# Changes to a minibinder against an ArnR1-like winged helix-turn-helix protein

The target is an ArnR1-like winged helix-turn-helix domain-containing protein from Nitrososphaerota.

Target sequence, possibly a single domain: MEGGLKMPNNNRTHISIIADILDTARQYSYEGYDEGAPVTHLIRKANVPHRRLSSIVSELKAYGLLSEAPDSKYRISEKGMEFLNSYNQFKGFAESFGLKV

Starting binder: NEEKLEKEEFAELMEEFFEIALEILPDKKKGKGKIDEDKKKYLELVDKMINIFEKLAKKKGGDAEELKKEMEELFDKFFKFLIKN

Modelled complex:
Amino acid sequence: MEGGLKMPNNNRTHISIIADILDTARQYSYEGYDEGAPVTHLIRKANVPHRRLSSIVSELKAYGLLSEAPDSKYRISEKGMEFLNSYNQFKGFAESFGLKV
Amino acid sequence: NEEKLEKEEFAELMEEFFEIALEILPDKKKGKGKIDEDKKKYLELVDKMINIFEKLAKKKGGDAEELKKEMEELFDKFFKFLIKN
């Protein structure tokens, strides 16, 4: 992460990146796609290098939050849905008091 | 001002909180001391966040006790989810 991607507040936390990845995978569940989110869409939404995304995805698979589908696609698991929902509840609760998370 | 500092501290605690939650979440065998250490850290972070949250809720003029109870229930539900898996 250098040069033109100096993030304005440098606060993209590991957990916020995980949440973006899980949310992207969840979005591919809504239109009747059992195939999962293509890795290229995870890269775009997470906005991290492919090597770092691969590491995070491996971590999420080990936690049981994502599962792999054919053709390098990823689906959110039930555990992933529960984790993401909890994260969003805490985030929404904090934001109602003007906190940034 | 104090309110701004409290909000920043809460945000930092939330980041730490979720990082510890991930360490608890996997159903992999860790050393017993490491597992207990992670759970202790989780509870310490919860206590700190609830204390700051209560102060902020009182400043907003709502029913701070009801909001505190809602947040305690969220933390409890989340912890139960983490240890079940």
């Amino acid at each position: 992460m250098e040069g033109g991607l100096k993030m304005p507040n440098n606060n993209r936390t590991h957990i916020s990146i995980i949440a973006d990845i899980l949310d992207t995978a969840r979005q591919y569940s809504y239109e009747g796609y059992d195939e999962g989110a293509p890795v290229t869409h995870l890269i775009r939404k997470a906005n991290v290098p492919h090597r770092r995304l691969s590491s995070i995805v491996s971590e999420l698979k080990a936690y049981g939050l994502l599962s792999e589908a054919p053709d390098s696609k990823y689906r959110i698991s039930e555990k992933g849905m529960e984790f993401l929902n909890s994260y969003n509840q805490f985030k929404g609760f904090a934001e109602s008091f003007g906190l940034k998370v | 001002n104090e309110e701004k500092l409290e909000k920043e501290e809460f945000a930092e605690l939330m980041e730490e909180f979720f990082e510890i939650a991930l360490e608890i979440l996997p159903d992999k065998k860790k050393g017993k001391g490491k597992i207990d250490e992670d759970k202790k850290k989780y509870l310490e972070l919860v206590d700190k966040m609830i204390n700051i949250f209560e102060k902020l809720a009182k400043k907003k003029g709502g029913d701070a006790e009801e909001l505190k109870k809602e947040m305690e229930e969220l933390f409890d539900k989340f912890f139960k989810f983490l240890i079940k898996n």

All structures and binding effects described here are inferred by computation, and none has been measured.

1. F78Y renders the binder far less potent in predicted binding than the starting design, our initial reference. F78, on the binder's third helix, lies against target F83, S86 and F90. With tyrosine there is no reliable model of the complex, so we can only infer that the added hydroxyl is hard to accommodate in this largely aromatic patch. We keep F78.

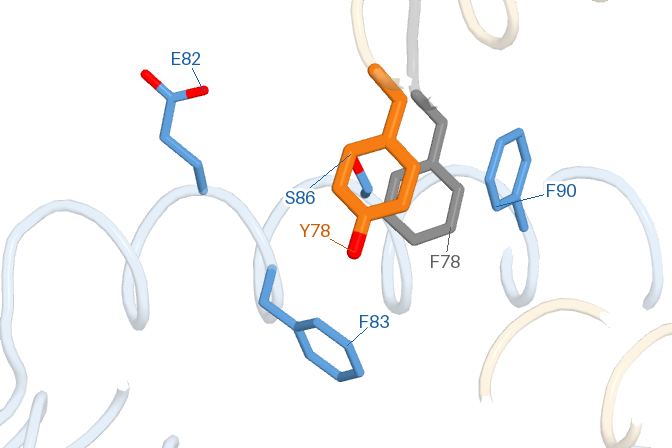
F78Y beside target E82, F83, S86 and F90, with the old side chain in gray, the new one in orange and target residues in blue. These views use one predicted model apiece and draw its polar contacts as dashes; only those that persist from model to model count as bonds in the text.

2. With L22E, predicted affinity worsens sharply. L22, on the binder's first helix, meets the rings of target Y63 and F83, whereas the glutamate design cannot be placed with confidence. Burying a carboxylate there would probably cost its hydration with little in return, and the reference stands.

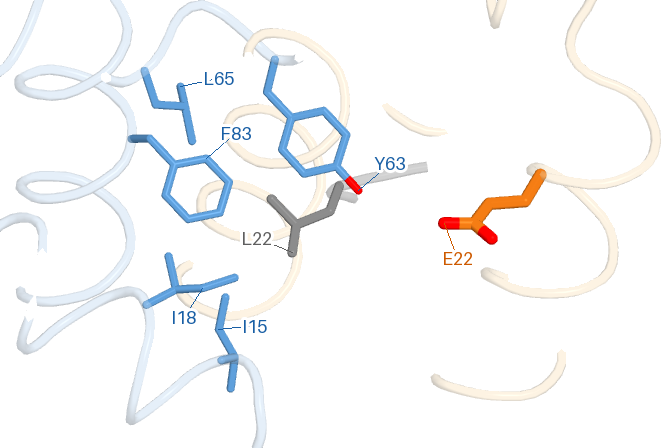
L22E laid onto the reference pose, near target I15, I18, Y63, L65 and F83.

3. F78W is expected to weaken the complex. Tryptophan keeps target F83 and S86, reaches Y87 and hydrogen-bonds to the S86 backbone. However, both it and binder F17 lose target F90, although binder F10 now touches that ring. The larger indole seems to rearrange the packing at a cost the new contacts do not repay, so F78 stays.

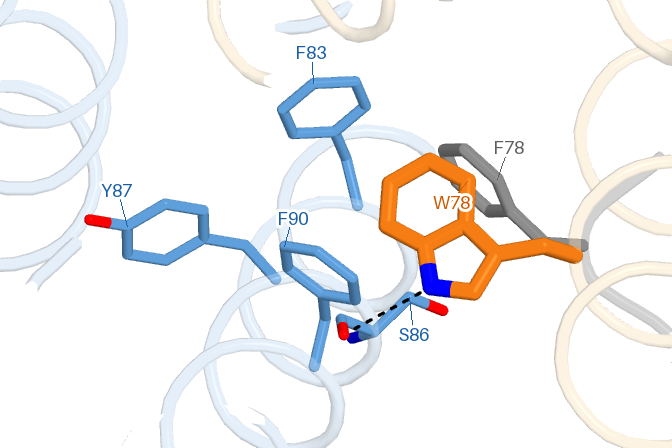
F78W with target F83, S86, Y87 and F90.

4. F18R makes the binder much less potent in the prediction. F18 projects from the first helix into a hydrophobic cluster of target I15, Y87 and F90. Arginine yields no dependable binding arrangement, plausibly because a charged group is a poor replacement for a ring in these surroundings. The change is dropped.

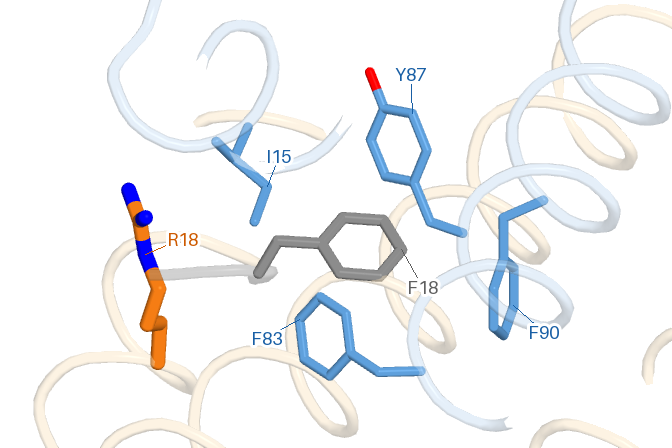
R18 of the F18R design, superimposed on the reference pose with target I15, F83, Y87 and F90.

5. For L22K, computed affinity falls steeply. The leucine's fit against target Y63 and F83 again gives way to a complex too uncertain to interpret. Since both charges fare badly, the likely problem is the loss of a well-fitting nonpolar side chain, whatever the sign of its replacement. L22 remains.

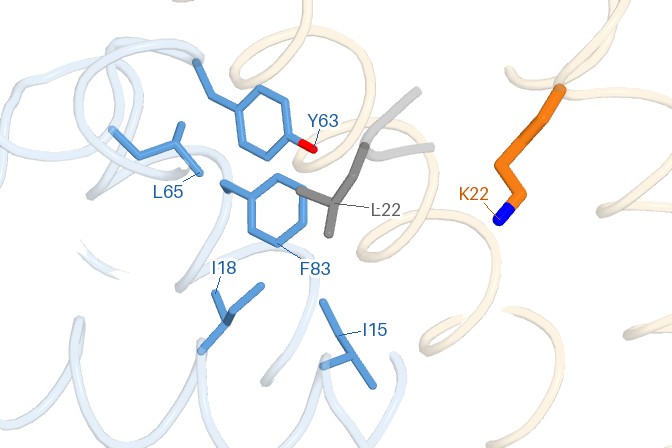
L22K overlaid on the reference pose, among target I15, I18, Y63, L65 and F83.

6. We expect a weaker complex from F78H. Histidine still touches target S86 and F90 but no longer reaches F83, suggesting that a smaller, more polar ring covers this patch less well. Elsewhere, binder E15 gains hydrogen bonds to target T13 and the backbone of H14 and I15. These apparently do not compensate, and the reference is unchanged.

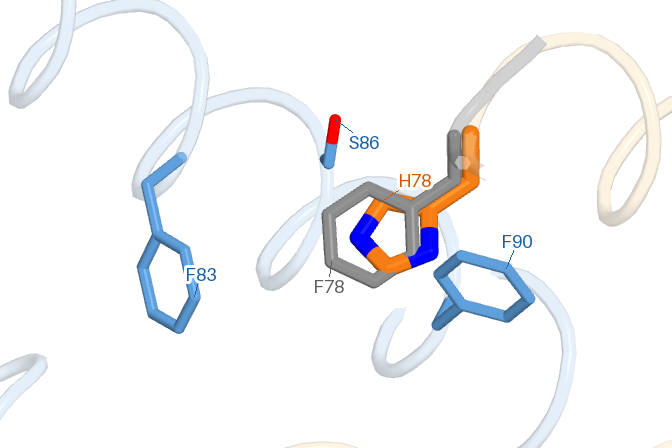
F78H with target F83, S86 and F90.

7. Together, F10S, L56F and F78R are predicted to render the binder far less potent. In the reference, first-helix F10 rests on target L99, second-helix L56 grazes target F97, and F78 covers target F83, S86 and F90. The new design has no trustworthy placement. Arginine at 78 is a reasonable suspect, given that position's sensitivity, but its effect cannot be separated from the others. None is kept.

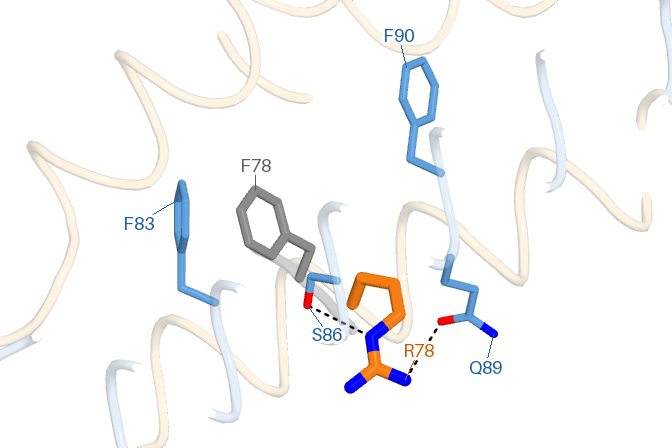
F78R with target F83, S86, Q89 and F90.

8. With K60E, predicted affinity is roughly maintained. K60, on the second helix, hydrogen-bonds to the backbone of target S96 and leans against F97. Glutamate loses the bond but preserves the contact with the ring, so neither that bond nor the positive charge appears to matter much. The reference retains K60.

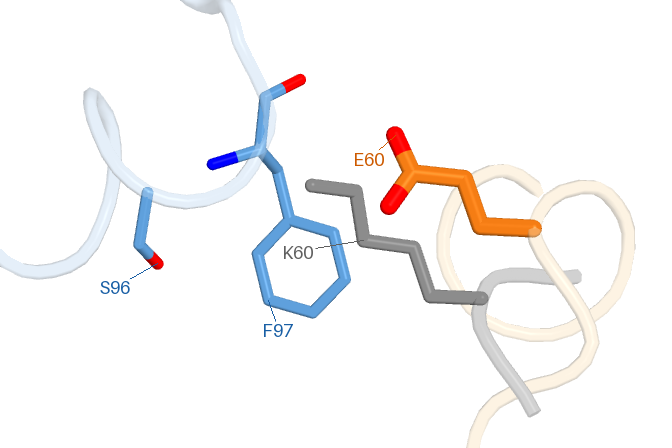
K60E beside target S96 and F97.

9. A11E is expected to strengthen the complex. Alanine at this first-helix position makes no persistent contact, while glutamate reaches K100 in the target's C-terminal loop, lying against it and hydrogen-bonding to its backbone. Binder M14 loses target F90, but the added hold on the loop plausibly outweighs that. Despite the opposite charges, the model shows no salt bridge to K100. This design becomes the reference.

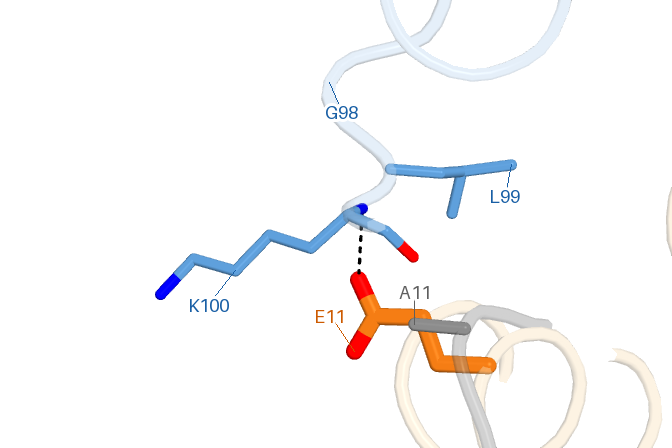
A11E alongside target G98, L99 and K100.

10. L67I, F75W and K77L, all on the third helix, leave the binder much less potent by prediction. I67 preserves the leucine's contacts with target F93 and F97. W75 only brushes target F90, where phenylalanine sat firmly, and L77 gives up a marginal contact with target Q89. Binder F10 and M14 gain packing, but E11 releases target K100 and binder F81 loses target F83. The bulkier tryptophan may disturb the fit, though no change is isolated. All are discarded.

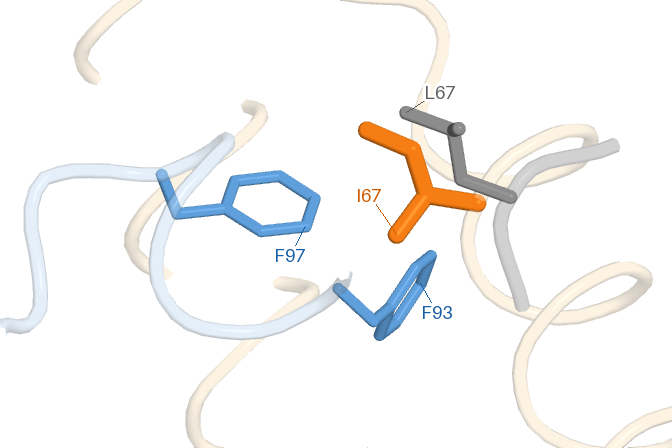
L67I with target F93 and F97.

11. On making F78S, we see a large drop in computed affinity. Serine stays against target S86 and forms hydrogen bonds with S86 and Q89, the former through its own backbone, but it reaches neither F83 nor F90. Neighbouring contacts reshuffle, with binder F10 and M14 gaining target F90 as binder F17 loses it. Small polar contacts seem a poor exchange for a buried ring, and F78 is retained.

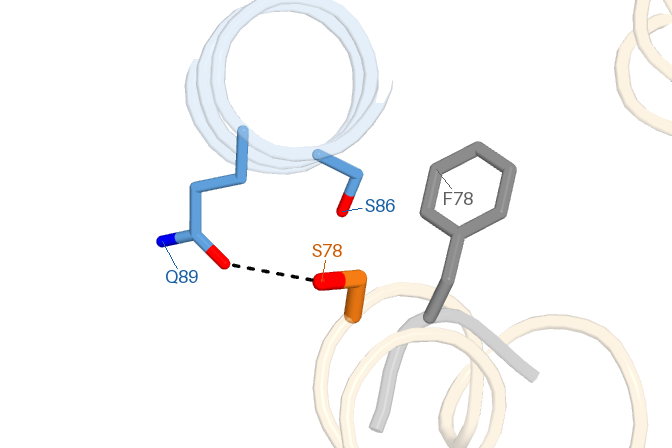
F78S near target S86 and Q89, with the old binder laid onto the new pose.

12. L22A is expected to weaken the complex greatly. Leucine spans target Y63 and F83, and with alanine the binder finds no convincing position. No charge is introduced here, which suggests that the site needs the leucine's volume as well as its nonpolar character. The reference holds.

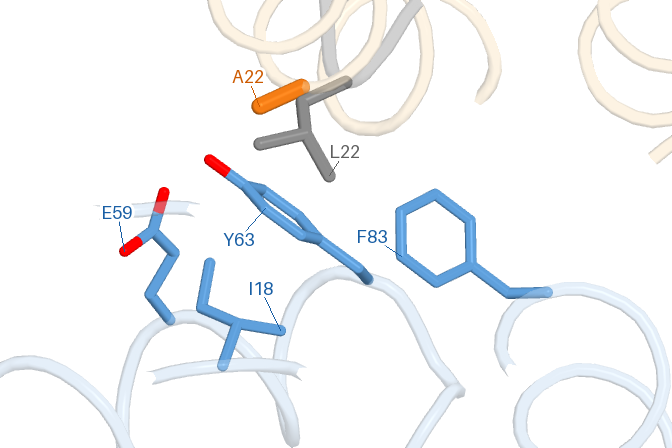
L22A with target I18, E59, Y63 and F83.

13. F18D renders the modelled binder far less potent. Aspartate abandons target Y87 and F90 and lies against T13, H14 and I15, hydrogen-bonding to the backbone of H14 and I15. The binder shifts, and despite some new contacts, its E11 loses target K100 and its F17 loses target F90. Taken with F18R, this suggests that the phenyl ring helps seat the first helix. We keep F18.

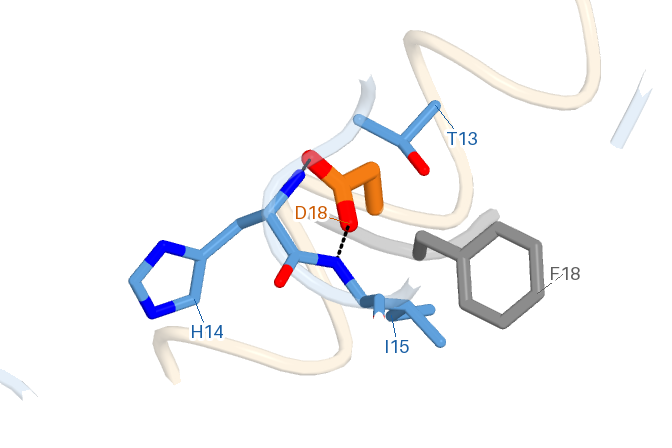
F18D near target T13, H14 and I15, with the old binder superimposed on the new pose.

14. With F78I, predicted affinity worsens. Isoleucine retains only target S86, losing F83 and F90, while binder F10 and M14 again take over from F17 against target F90. Hydrophobicity alone therefore seems insufficient at 78: a short, branched side chain probably cannot bridge the target's rings as a flat phenyl group does. The change is not carried forward.

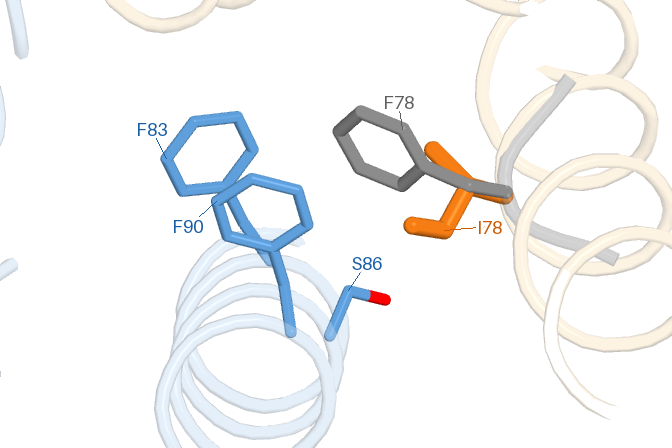
F78I with target F83, S86 and F90.

15. The combination of E11D, L22M and L56G is expected to give a much weaker complex. The shorter D11 loses the hold on target K100. G56 gives up the leucine's contact with target L99 and merely skims F97. M22 keeps target Y63 and F83 and adds I18 and E59, but the binder moves, and its K7 and N85 lose target L99 and K79, respectively. Loosening around the target's C-terminal loop may contribute, and methionine cannot be judged separately. The reference stays.

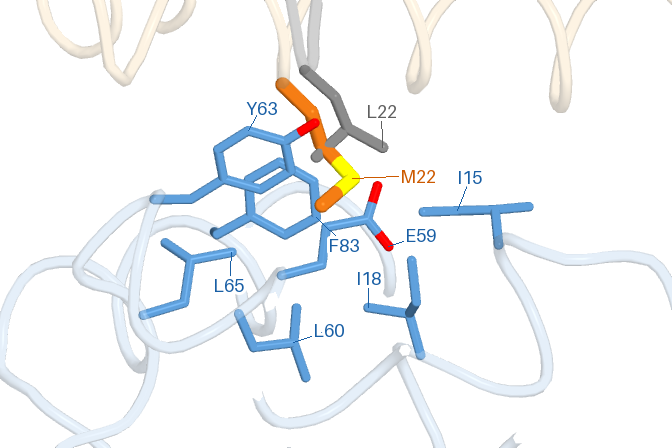
L22M among target I15, I18, E59, L60, Y63, L65 and F83.

16. K29R renders the binder more potent in the prediction. This position lies in the loop after the first helix, and neither lysine nor arginine makes a lasting target contact in this comparison. The only contact difference is that binder L25 loses target L65, so the contacts do not explain the gain. R29 joins E11 in the new reference.

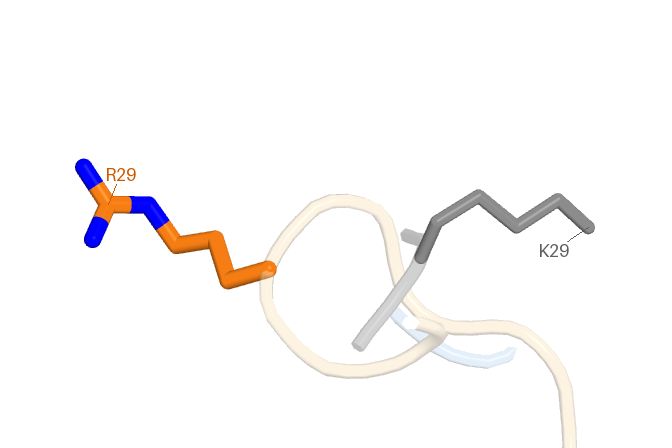
K29R with the old binder laid onto the new pose and no target residue close enough to draw.

17. For F17W, K77Q and F81E together, computed affinity declines. W17 keeps the first helix's contact with target F90, and Q77 remains peripheral, near target S86 and Q89. F81, late in the third helix, lies across target K79, E82 and F83; glutamate retains only E82, bringing like charges together. Binder K84 gains a salt bridge to target E82, but binder F78 loses target F90 and binder L56 loses target L99. Repulsion and lost packing are both plausible causes, and we keep none of these changes.

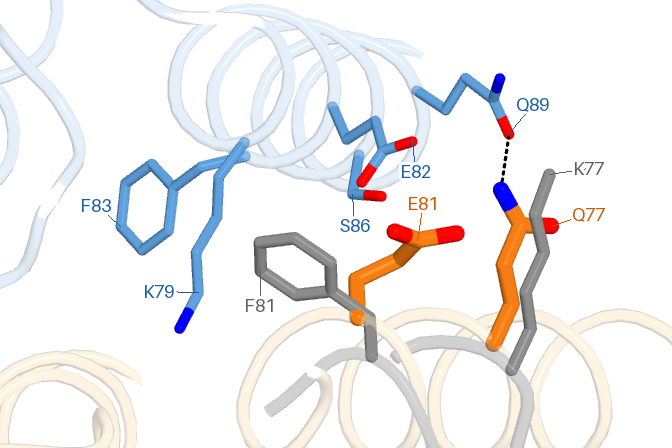
F81E and K77Q with target K79, E82, F83, S86 and Q89.

18. K7E, M14F and F81M are expected to strengthen the complex. In the reference, first-helix M14 touches only target V101, whereas phenylalanine also engages Y87, F90 and K91. E7 stays against target L99 but loses the lysine's hydrogen bond to the F97 backbone, and M81 preserves the contacts with target K79, E82 and F83. Binder F10 and F53 both gain target A94, and F10 also reaches target V101. Fuller aromatic packing by F14 is an attractive explanation, though no design isolates it. All three changes enter the reference.

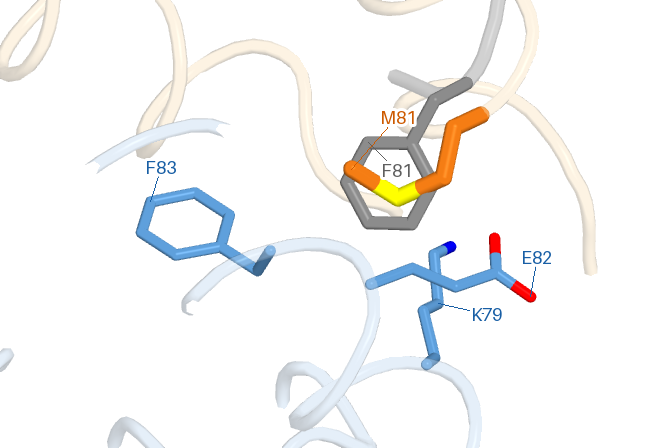
F81M with target K79, E82 and F83.

19. I35L leaves the binder neither appreciably more nor less potent in predicted binding. Neither side chain at this second-helix position contacts the target consistently. Contacts elsewhere trade places, with binder F18 gaining target F83 as binder L25 moves from it to target K79, to no evident net effect. The reference keeps I35.

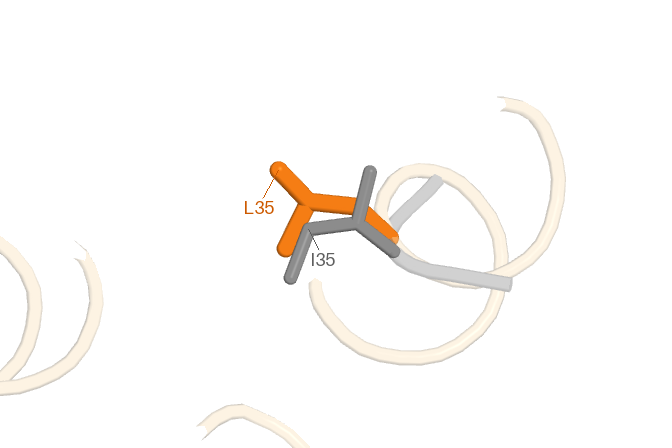
I35L, with no target residue near enough to be shown.

The best design overall is design 18, which carries K7E, A11E, M14F, K29R and F81M. It is predicted to bind far better than the starting design, and its interface is modelled with confidence.

Final binder: NEEKLEEEEFEELFEEFFEIALEILPDKRKGKGKIDEDKKKYLELVDKMINIFEKLAKKKGGDAEELKKEMEELFDKFFKMLIKN

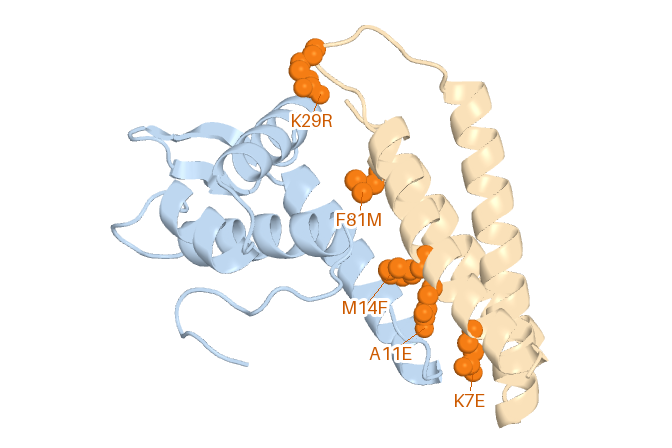
The whole final complex, with the target in pale blue, the binder in pale orange and side chains that differ from the start as orange spheres.

For this target, the predictions favor a closely fitted hydrophobic face over Y63, F83, Y87, F90, F93 and F97. The clearest requirements are at binder positions 18, 22 and 78. Position 18 favors phenylalanine against target I15, Y87 and F90, although only charged alternatives are tested. Position 22 favors a nonpolar side chain of leucine's size against target Y63 and F83. At 78, phenylalanine bridges target F83 and F90 and outperforms every replacement tried, including other rings. Binder F53, L67 and M71 cover target F93, and binder F17, L74 and F75 surround target F90, but their individual contributions are untested.

Around that core, the predictions favor glutamate at binder position 11, long enough to reach target K100, although its backbone hydrogen bond is absent from the final model. Arginine at 29 helps for unclear reasons; it touches target A62 in the final complex, but not when first introduced. Phenylalanine at 14 is favored in company with E7 and M81, while positions 35 and 60 tolerate the changes tried.

The things to avoid are charge at binder positions 18 and 22, truncation at 22, altered shape or polarity at 78, and probably an acidic side chain facing target E82. In these models, new hydrogen bonds do not make up for lost packing in the aromatic core.